# Side-chain replacements in a minibinder against DrrA

The binder covered a largely helical surface of DrrA, the bacterial daunorubicin/doxorubicin resistance ATP-binding protein, where a patch of leucine and isoleucine side chains was bordered by an aspartate-bearing loop and several basic residues. All structures and binding outcomes described here were computed, and none was measured.

Target sequence: MTETVKQEKDVLEAKGLIKRFGDKTAIDGIDLRIKEGDFTGLLGPNGAGKTTTIKALTGLVKPTGGKIHYYGKDFFNHPKEAKRFIGMVPQQSNVDRDLTAYENLYLHSILHAIPKPLRKGKIEESLEFAGLQEYRDRQVKTFSGGMKRRLVLVRALLHEPKILFLDEPTVGLDPQIRKNIWELILKINQQKGMAILLTTHYIEEAEKLCRNTYIIDKGKIIVKGSPDDLKKDMGRYVLEVFLEDRIEEEFFNSKDDALVRLKECGHAGKIRQVTLEDVFIKLTGKRINV

Starting binder, 81 residues: MDKERIAERIITILDFMLYNFDLSDSASEAIDEFMDALESGEYDKELSRKFERVISNFESEDEDFKDLIEILKRLLKKIQQ

Predicted complex (target, then binder):
Amino acid sequence: MTETVKQEKDVLEAKGLIKRFGDKTAIDGIDLRIKEGDFTGLLGPNGAGKTTTIKALTGLVKPTGGKIHYYGKDFFNHPKEAKRFIGMVPQQSNVDRDLTAYENLYLHSILHAIPKPLRKGKIEESLEFAGLQEYRDRQVKTFSGGMKRRLVLVRALLHEPKILFLDEPTVGLDPQIRKNIWELILKINQQKGMAILLTTHYIEEAEKLCRNTYIIDKGKIIVKGSPDDLKKDMGRYVLEVFLEDRIEEEFFNSKDDALVRLKECGHAGKIRQVTLEDVFIKLTGKRINV
Amino acid sequence: MDKERIAERIITILDFMLYNFDLSDSASEAIDEFMDALESGEYDKELSRKFERVISNFESEDEDFKDLIEILKRLLKKIQQ
Repeated sequence: MTETVKQEKDVLEAKGLIKRFGDKTAIDGIDLRIKEGDFTGLLGPNGAGKTTTIKALTGLVKPTGGKIHYYGKDFFNHPKEAKRFIGMVPQQSNVDRDLTAYENLYLHSILHAIPKPLRKGKIEESLEFAGLQEYRDRQVKTFSGGMKRRLVLVRALLHEPKILFLDEPTVGLDPQIRKNIWELILKINQQKGMAILLTTHYIEEAEKLCRNTYIIDKGKIIVKGSPDDLKKDMGRYVLEVFLEDRIEEEFFNSKDDALVRLKECGHAGKIRQVTLEDVFIKLTGKRINV
Repeated sequence: MDKERIAERIITILDFMLYNFDLSDSASEAIDEFMDALESGEYDKELSRKFERVISNFESEDEDFKDLIEILKRLLKKIQQ
């Protein structure tokens, strides 16, 4: 049998990316690299520079310094070419409420210069992909929040980009709808081979979806790696010991060792698995969600 | 529909055109002037003249601009009712 080795190309590389707004430096020397088909997370607290990073990478703001390359070409020397690779779902996505789902996609098929003979077919495929085919002729104002988010997600794919940027894609959604949106995002990554850069402050979102994670704080990348790699130096388990005035945390590689310690300490406690928030606290001394 | 929501829709389309298309300086200036008028909320006869200047920059362009111009015409008509 022939061996097939798939070579992964860089879709996006940013080096030394800086953005200042007056005296405030919102992002300060960010390096990141995304390969075809990657699912990358940018995890950090609000105000850490997540949205500014996406805006700089997509050209919605001009960086103050650094370099951005899409498929090895400098973004700002060739912005029109790079923008064809980009799908983007900002945190506050506007859909035209008075248009139907079909009409929303049709408008964007024009805006992305999709050839007229192809528009209907691409729109119908997108509606089916999003599970919205039965709602094609309904005005978006009648849609639930989840339906609107699904529409915006597939709308960003009409021109068949190579990378999809998602700025906090499930913020404000209830848990059931959040899981449905996660399933659609995973479907986009796996079935379309779409590279994804997802920003989030939700630990579970990064851990469940992302193969690679950049943790950002105060405009800087403080650590990067897979969720498992980032957690491995912490141990696998946390013993939380409930003292009268505080909870103390002890880290263990095995659950049995944590159980022994719990029995020995003479206090109530519980054992949980290490999360990326534990990594963030160790590196910064603070929680992501304050 | 109120006029501010319709104006925001027009501005969104025009911003997308400025972002995604490699427009001449003349076309970009015409669009910027039209957008400034929409943002100011001044929906007078000057607005129609600024729109006609936008159209004139695209009269011999491909069918995609024709479709966009037709959409903008319908939206502008709703503002001027």

In the starting model, binder I13 and F16 (helix 1) and L68 (helix 4) covered the hydrophobic patch of target L107, I110 and L111. Binder Y19 lay against target L60 and K83. Binder R5 and R9 formed salt bridges with the target's acidic loop (D96 and D98), while binder D64 and D67 paired with target R119. Each round altered the parent sequence, meaning the best design up to that point.

Round 1. The variant with D to V at position 67 and L to H at position 68 was predicted to bind far worse than the parent sequence. These helix 4 positions had supplied a salt bridge to target R119 and packing against target I110 and L111. The variant could not be placed reliably on the target. Losing the charge pair or putting polar histidine on a hydrophobic surface could have been responsible, and neither replacement was kept.

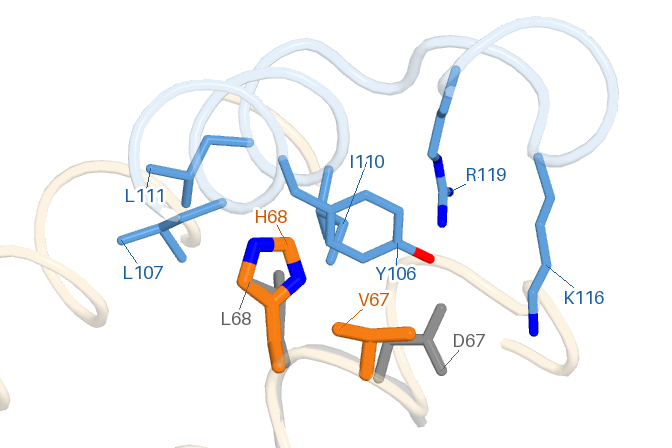
D to V at position 67 and L to H at position 68 are overlaid on the earlier pose, with old side chains gray, new ones orange and target residues, including I110, L111 and R119, blue. These views use one predicted model apiece and draw its polar contacts as dashes; the text counts only contacts that most of the models share.

Round 2. T to Y at position 12 and D to E at position 22 were evaluated together and gave a tighter predicted binder than the parent sequence. Binder T12 in helix 1 had made no consistent contact, whereas tyrosine reached target N94 and H108 and hydrogen-bonded to the histidine. In the binder's loop, the longer E22 rested against target K80, which aspartate had only grazed. Binder N20 also gained a hydrogen bond to the backbone of target L111. Added reach may have helped at either position, and both replacements were carried forward.

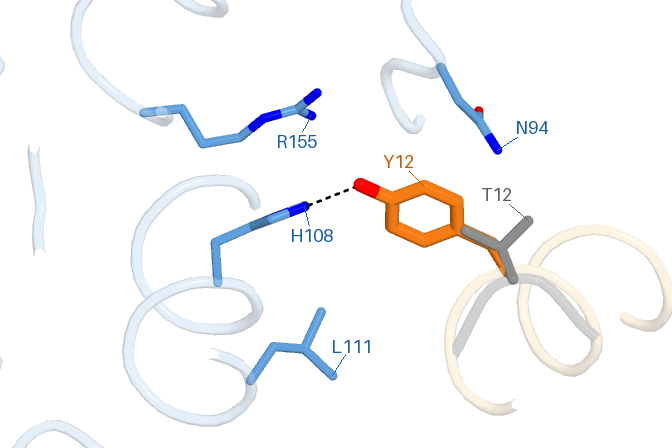
T to Y at position 12 is shown with target N94, H108, L111 and R155.

Round 3. In the presence of R to K at position 5 and Y to L at position 19, modelled binding appeared greatly diminished. In helix 1, binder R5 had paired with target D98, and Y19 had combined its packing with hydrogen bonds to target K83 and the T58 backbone. Leucine has neither an aromatic ring nor a side-chain hydrogen-bond donor, which may have mattered, but no dependable pose emerged to show this. Both replacements were discarded.

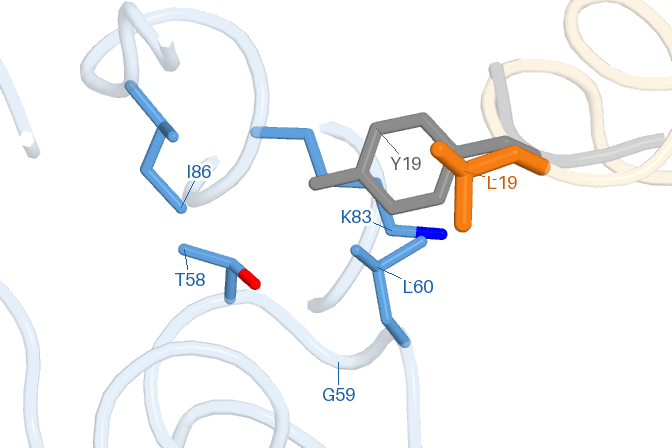
Y to L at position 19 is overlaid on the earlier pose beside target T58, L60 and K83.

Round 4. Tested alone, Y to W at position 19 came out behind the parent sequence in the prediction. Tryptophan, also aromatic and able to donate a hydrogen bond, preserved the bonds to target T58 and K83 and the packing against L60 and K83. The contacts therefore did not explain the decline. Tyrosine was retained.

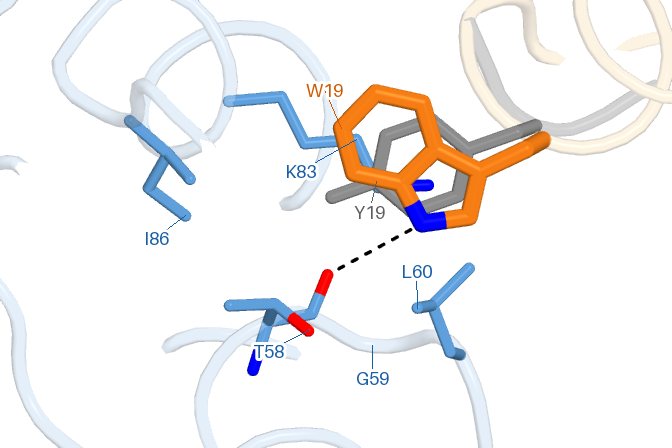
Y to W at position 19 is shown with target T58, L60, K83 and I86.

Round 5. Given N to K at position 20, predicted binding rose. Binder N20 had hydrogen-bonded to the backbone of target L111, and lysine bonded to target H112 instead. Its longer, flexible side chain may have reached a better-placed partner at the edge of the hydrophobic patch. K20 entered the parent sequence.

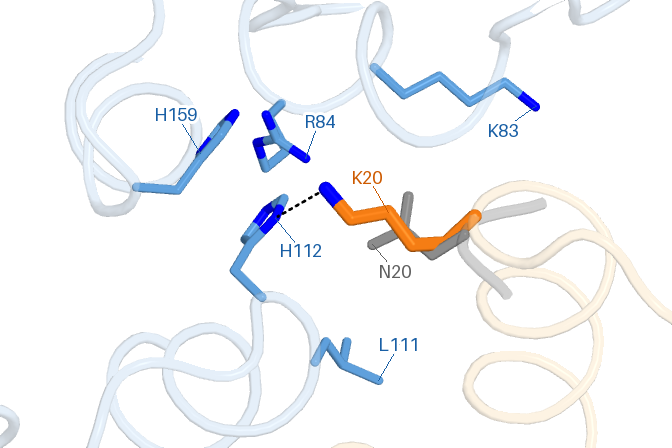
N to K at position 20 is shown with target K83, R84, L111 and H112.

Round 6. The variant with R to N at position 5 and R to K at position 9 was predicted to bind worse than the parent sequence. Binder N5 lost the salt bridge to target D98, although it also removed a positive charge near target R97. Binder K9 still paired with target D96 but no longer touched L99. The shorter side chains probably held the acidic loop less well, though their effects were not separated. Both arginines stayed.

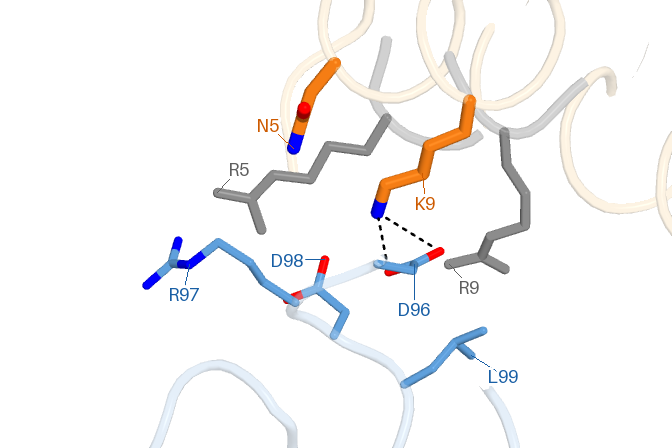
R to N at position 5 and R to K at position 9 are shown with target D96, R97, D98 and L99.

Round 7. K to A at position 20 and E to Y at position 22 were evaluated, and the result was a much looser predicted binder than the parent sequence. Alanine gave up the hydrogen bond to target H112, while tyrosine added target F76 to the contact that E22 by then made with P79. Binder Y12 and F16 gained contacts, but Y19 lost its bond to target T58 and its packing against K83. That disturbance may have outweighed the gains, and the pair was rejected.

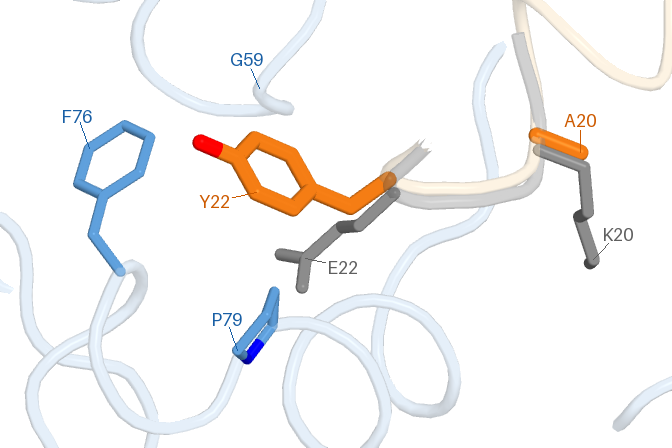
E to Y at position 22 and K to A at position 20 are shown with target G59, F76 and P79, the old binder overlaid on the new pose.

Round 8. With Y to Q at position 19 and L to Y at position 68 present, computed binding appeared sharply reduced. The model found no trustworthy placement for the variant. Glutamine removed the ring that had lain against target L60 and K83, and tyrosine put a bulkier, partly polar group where leucine had met target I110 and L111. Either could have disrupted the interface, and neither was carried forward.

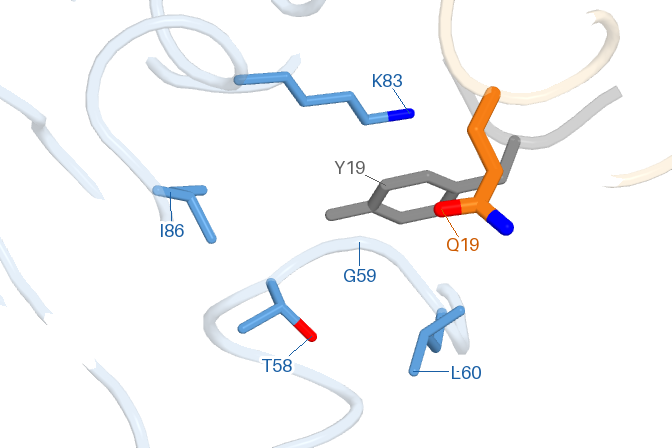
Y to Q at position 19 is overlaid on the earlier pose beside target T58, L60 and K83.

Round 9. When Y to W at position 19 was tested with L to I at position 68, the prediction put it ahead of the parent sequence. Binder W19 kept tyrosine's contacts and also reached target M88, while I68 touched target L111 but no longer I110. Tryptophan alone had fared worse in round 4, so any benefit from its larger ring apparently depended on context, perhaps I68 or the K20 acquired since. Both replacements were adopted.

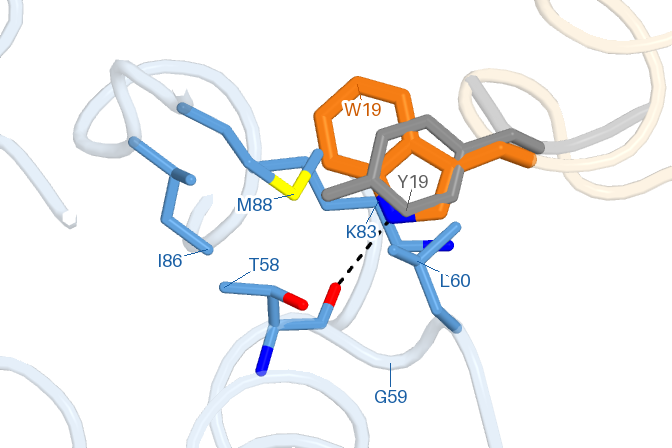
Y to W at position 19 is shown with target T58, L60, K83 and M88.

Round 10. Given E to W at position 22, expected binding dropped steeply. Tryptophan kept the loop's contact with target P79 and added F76, so the contacts alone did not account for the loss. One possibility was that a negative charge suited the neighbourhood of target K80 and K83 better than a bulky ring did. E22 remained.

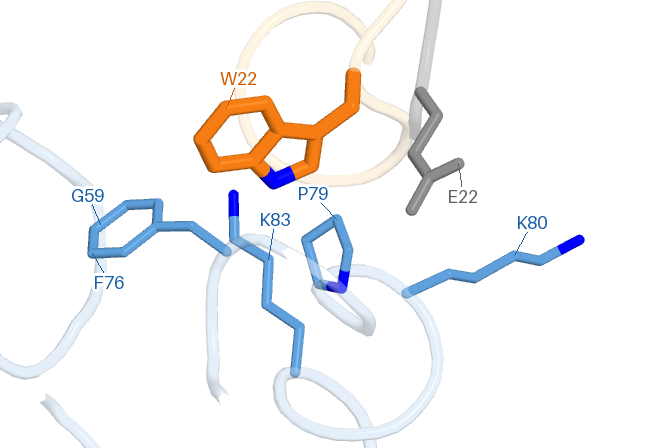
E to W at position 22 is shown with target F76, P79, K80 and K83.

Round 11. The variant with E to V at position 22 and D to R at position 67 bound worse than the parent sequence in the model. Binder V22 touched target F75, F76 and K83 as well as P79. Binder R67 exchanged the salt bridge with target R119 for hydrogen bonds to the backbone of I110 and L111 and contact with A113. The binder shifted, bringing its E8 near the like-charged target D98, and its Y12 and I13 lost their packing against target H108 and L107, respectively. The new contacts probably failed to offset poorer charge matching, and both replacements were dropped.

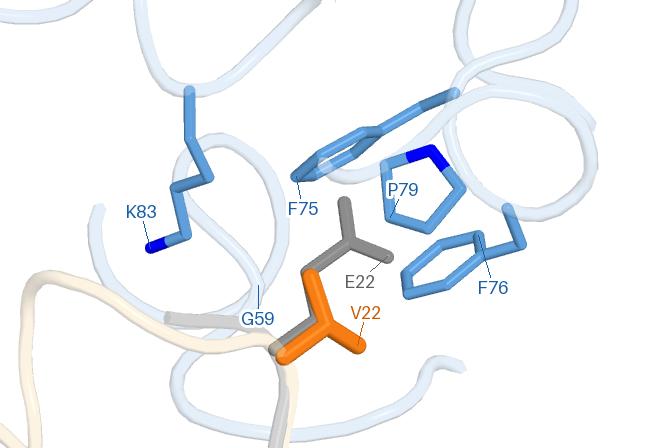
E to V at position 22 is shown with target F75, F76, P79 and K83, the old binder overlaid on the new pose.

Round 12. E to D at position 22 and S to E at position 28 were evaluated and gave a binder predicted to be about as tight as the parent sequence. The shorter D22 only brushed target P79 but preserved the negative charge, which may explain why it was tolerated. Binder position 28, in helix 2, had no lasting target contact with either side chain. The parent sequence was unchanged.

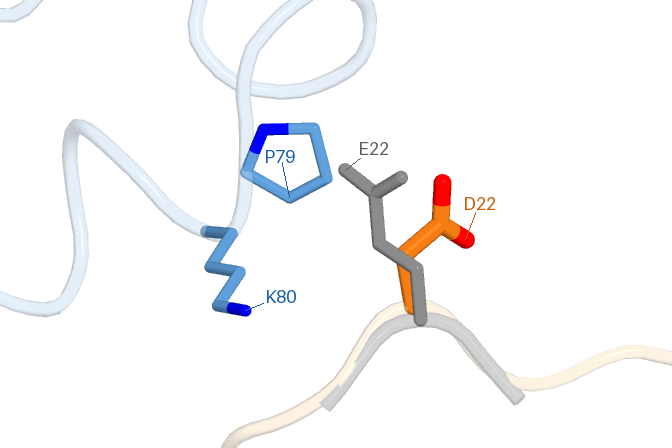
E to D at position 22 is shown with target P79 and K80.

Round 13. In the presence of D to E at position 64 and I to Y at position 71, predicted binding appeared enhanced. In helix 4, binder D64 had by this stage paired with target K80, and the longer glutamate bridged both K80 and R84 while staying against A113. Binder Y71 covered target L107 as well as I110, and binder I68 also came into contact with I110. Better charge pairing and wider hydrophobic coverage could each have contributed. Both replacements were kept.

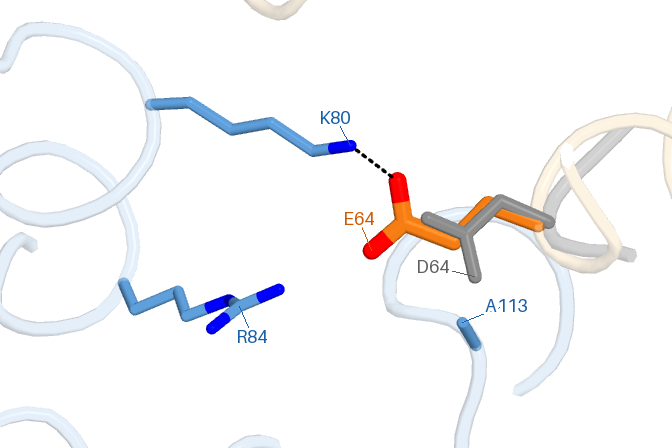
D to E at position 64 is shown with target K80, R84 and A113.

Round 14. Tested together, R to A at position 5 and F to Y at position 21 came out about level with the parent sequence in the prediction. Alanine lost the salt bridge to target D98 but also removed the likely repulsion from R97. In the binder's loop, Y21 settled against target K80, which phenylalanine had scarcely reached. Binder W19 gained contact with target I86, and binder K20 recovered a hydrogen bond to target H112 that the parent model lacked. Gains and losses may have cancelled, and neither replacement was adopted.

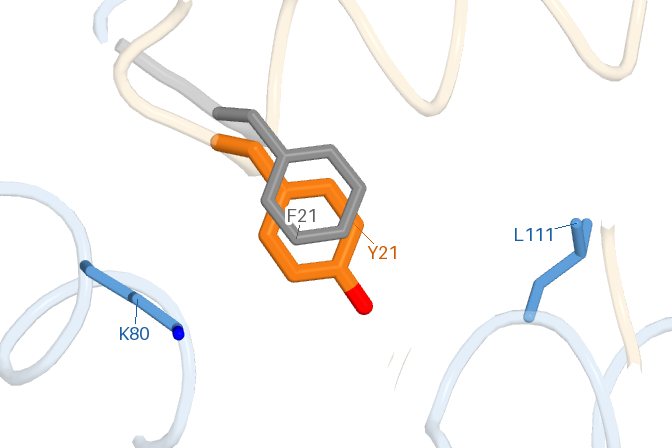
F to Y at position 21 is shown with target K80 and L111.

The best design overall came from round 13 and differed from the start by carrying Y12, W19, K20, E22, E64, I68 and Y71. Its interface was modelled with confidence, and it was predicted to bind far better than the starting binder.

Final sequence: MDKERIAERIIYILDFMLWKFELSDSASEAIDEFMDALESGEYDKELSRKFERVISNFESEDEEFKDIIEYLKRLLKKIQQ

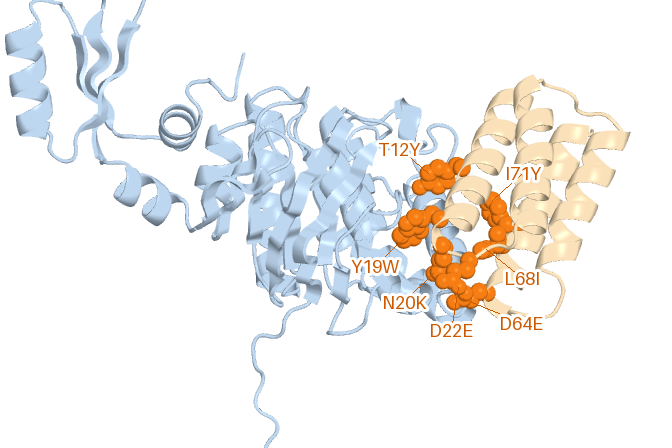
The whole final complex is shown with the target pale blue, the binder pale orange and side chains that differ from the start as orange spheres.

The predictions favored a binder that covered target L107, I110 and L111 with hydrophobic or aromatic side chains at positions 13, 16, 68 and 71, with a tyrosine at position 12 reaching target H108. At binder position 19 they favored an aromatic hydrogen-bond donor directed at the target T58 backbone, with the choice between tyrosine and tryptophan depending on context. Lysine was preferred to asparagine at binder position 20, the only improvement traced to a single replacement.

Around this core, the predictions favored complementary charges: binder R9 against target D96, binder D62 and E64 against the target's K80 and R84 region, binder D67 against target R119, and an acidic residue at binder position 22. Binder R5 appeared less essential. They disfavored variants with a non-aromatic residue at position 19, a polar ring at 68, a hydrophobic or aromatic residue at 22, or no acid at 67, although most of these were tested only in pairs. Extra contacts did not reliably improve predicted binding, particularly when they came at the cost of a well-placed charge.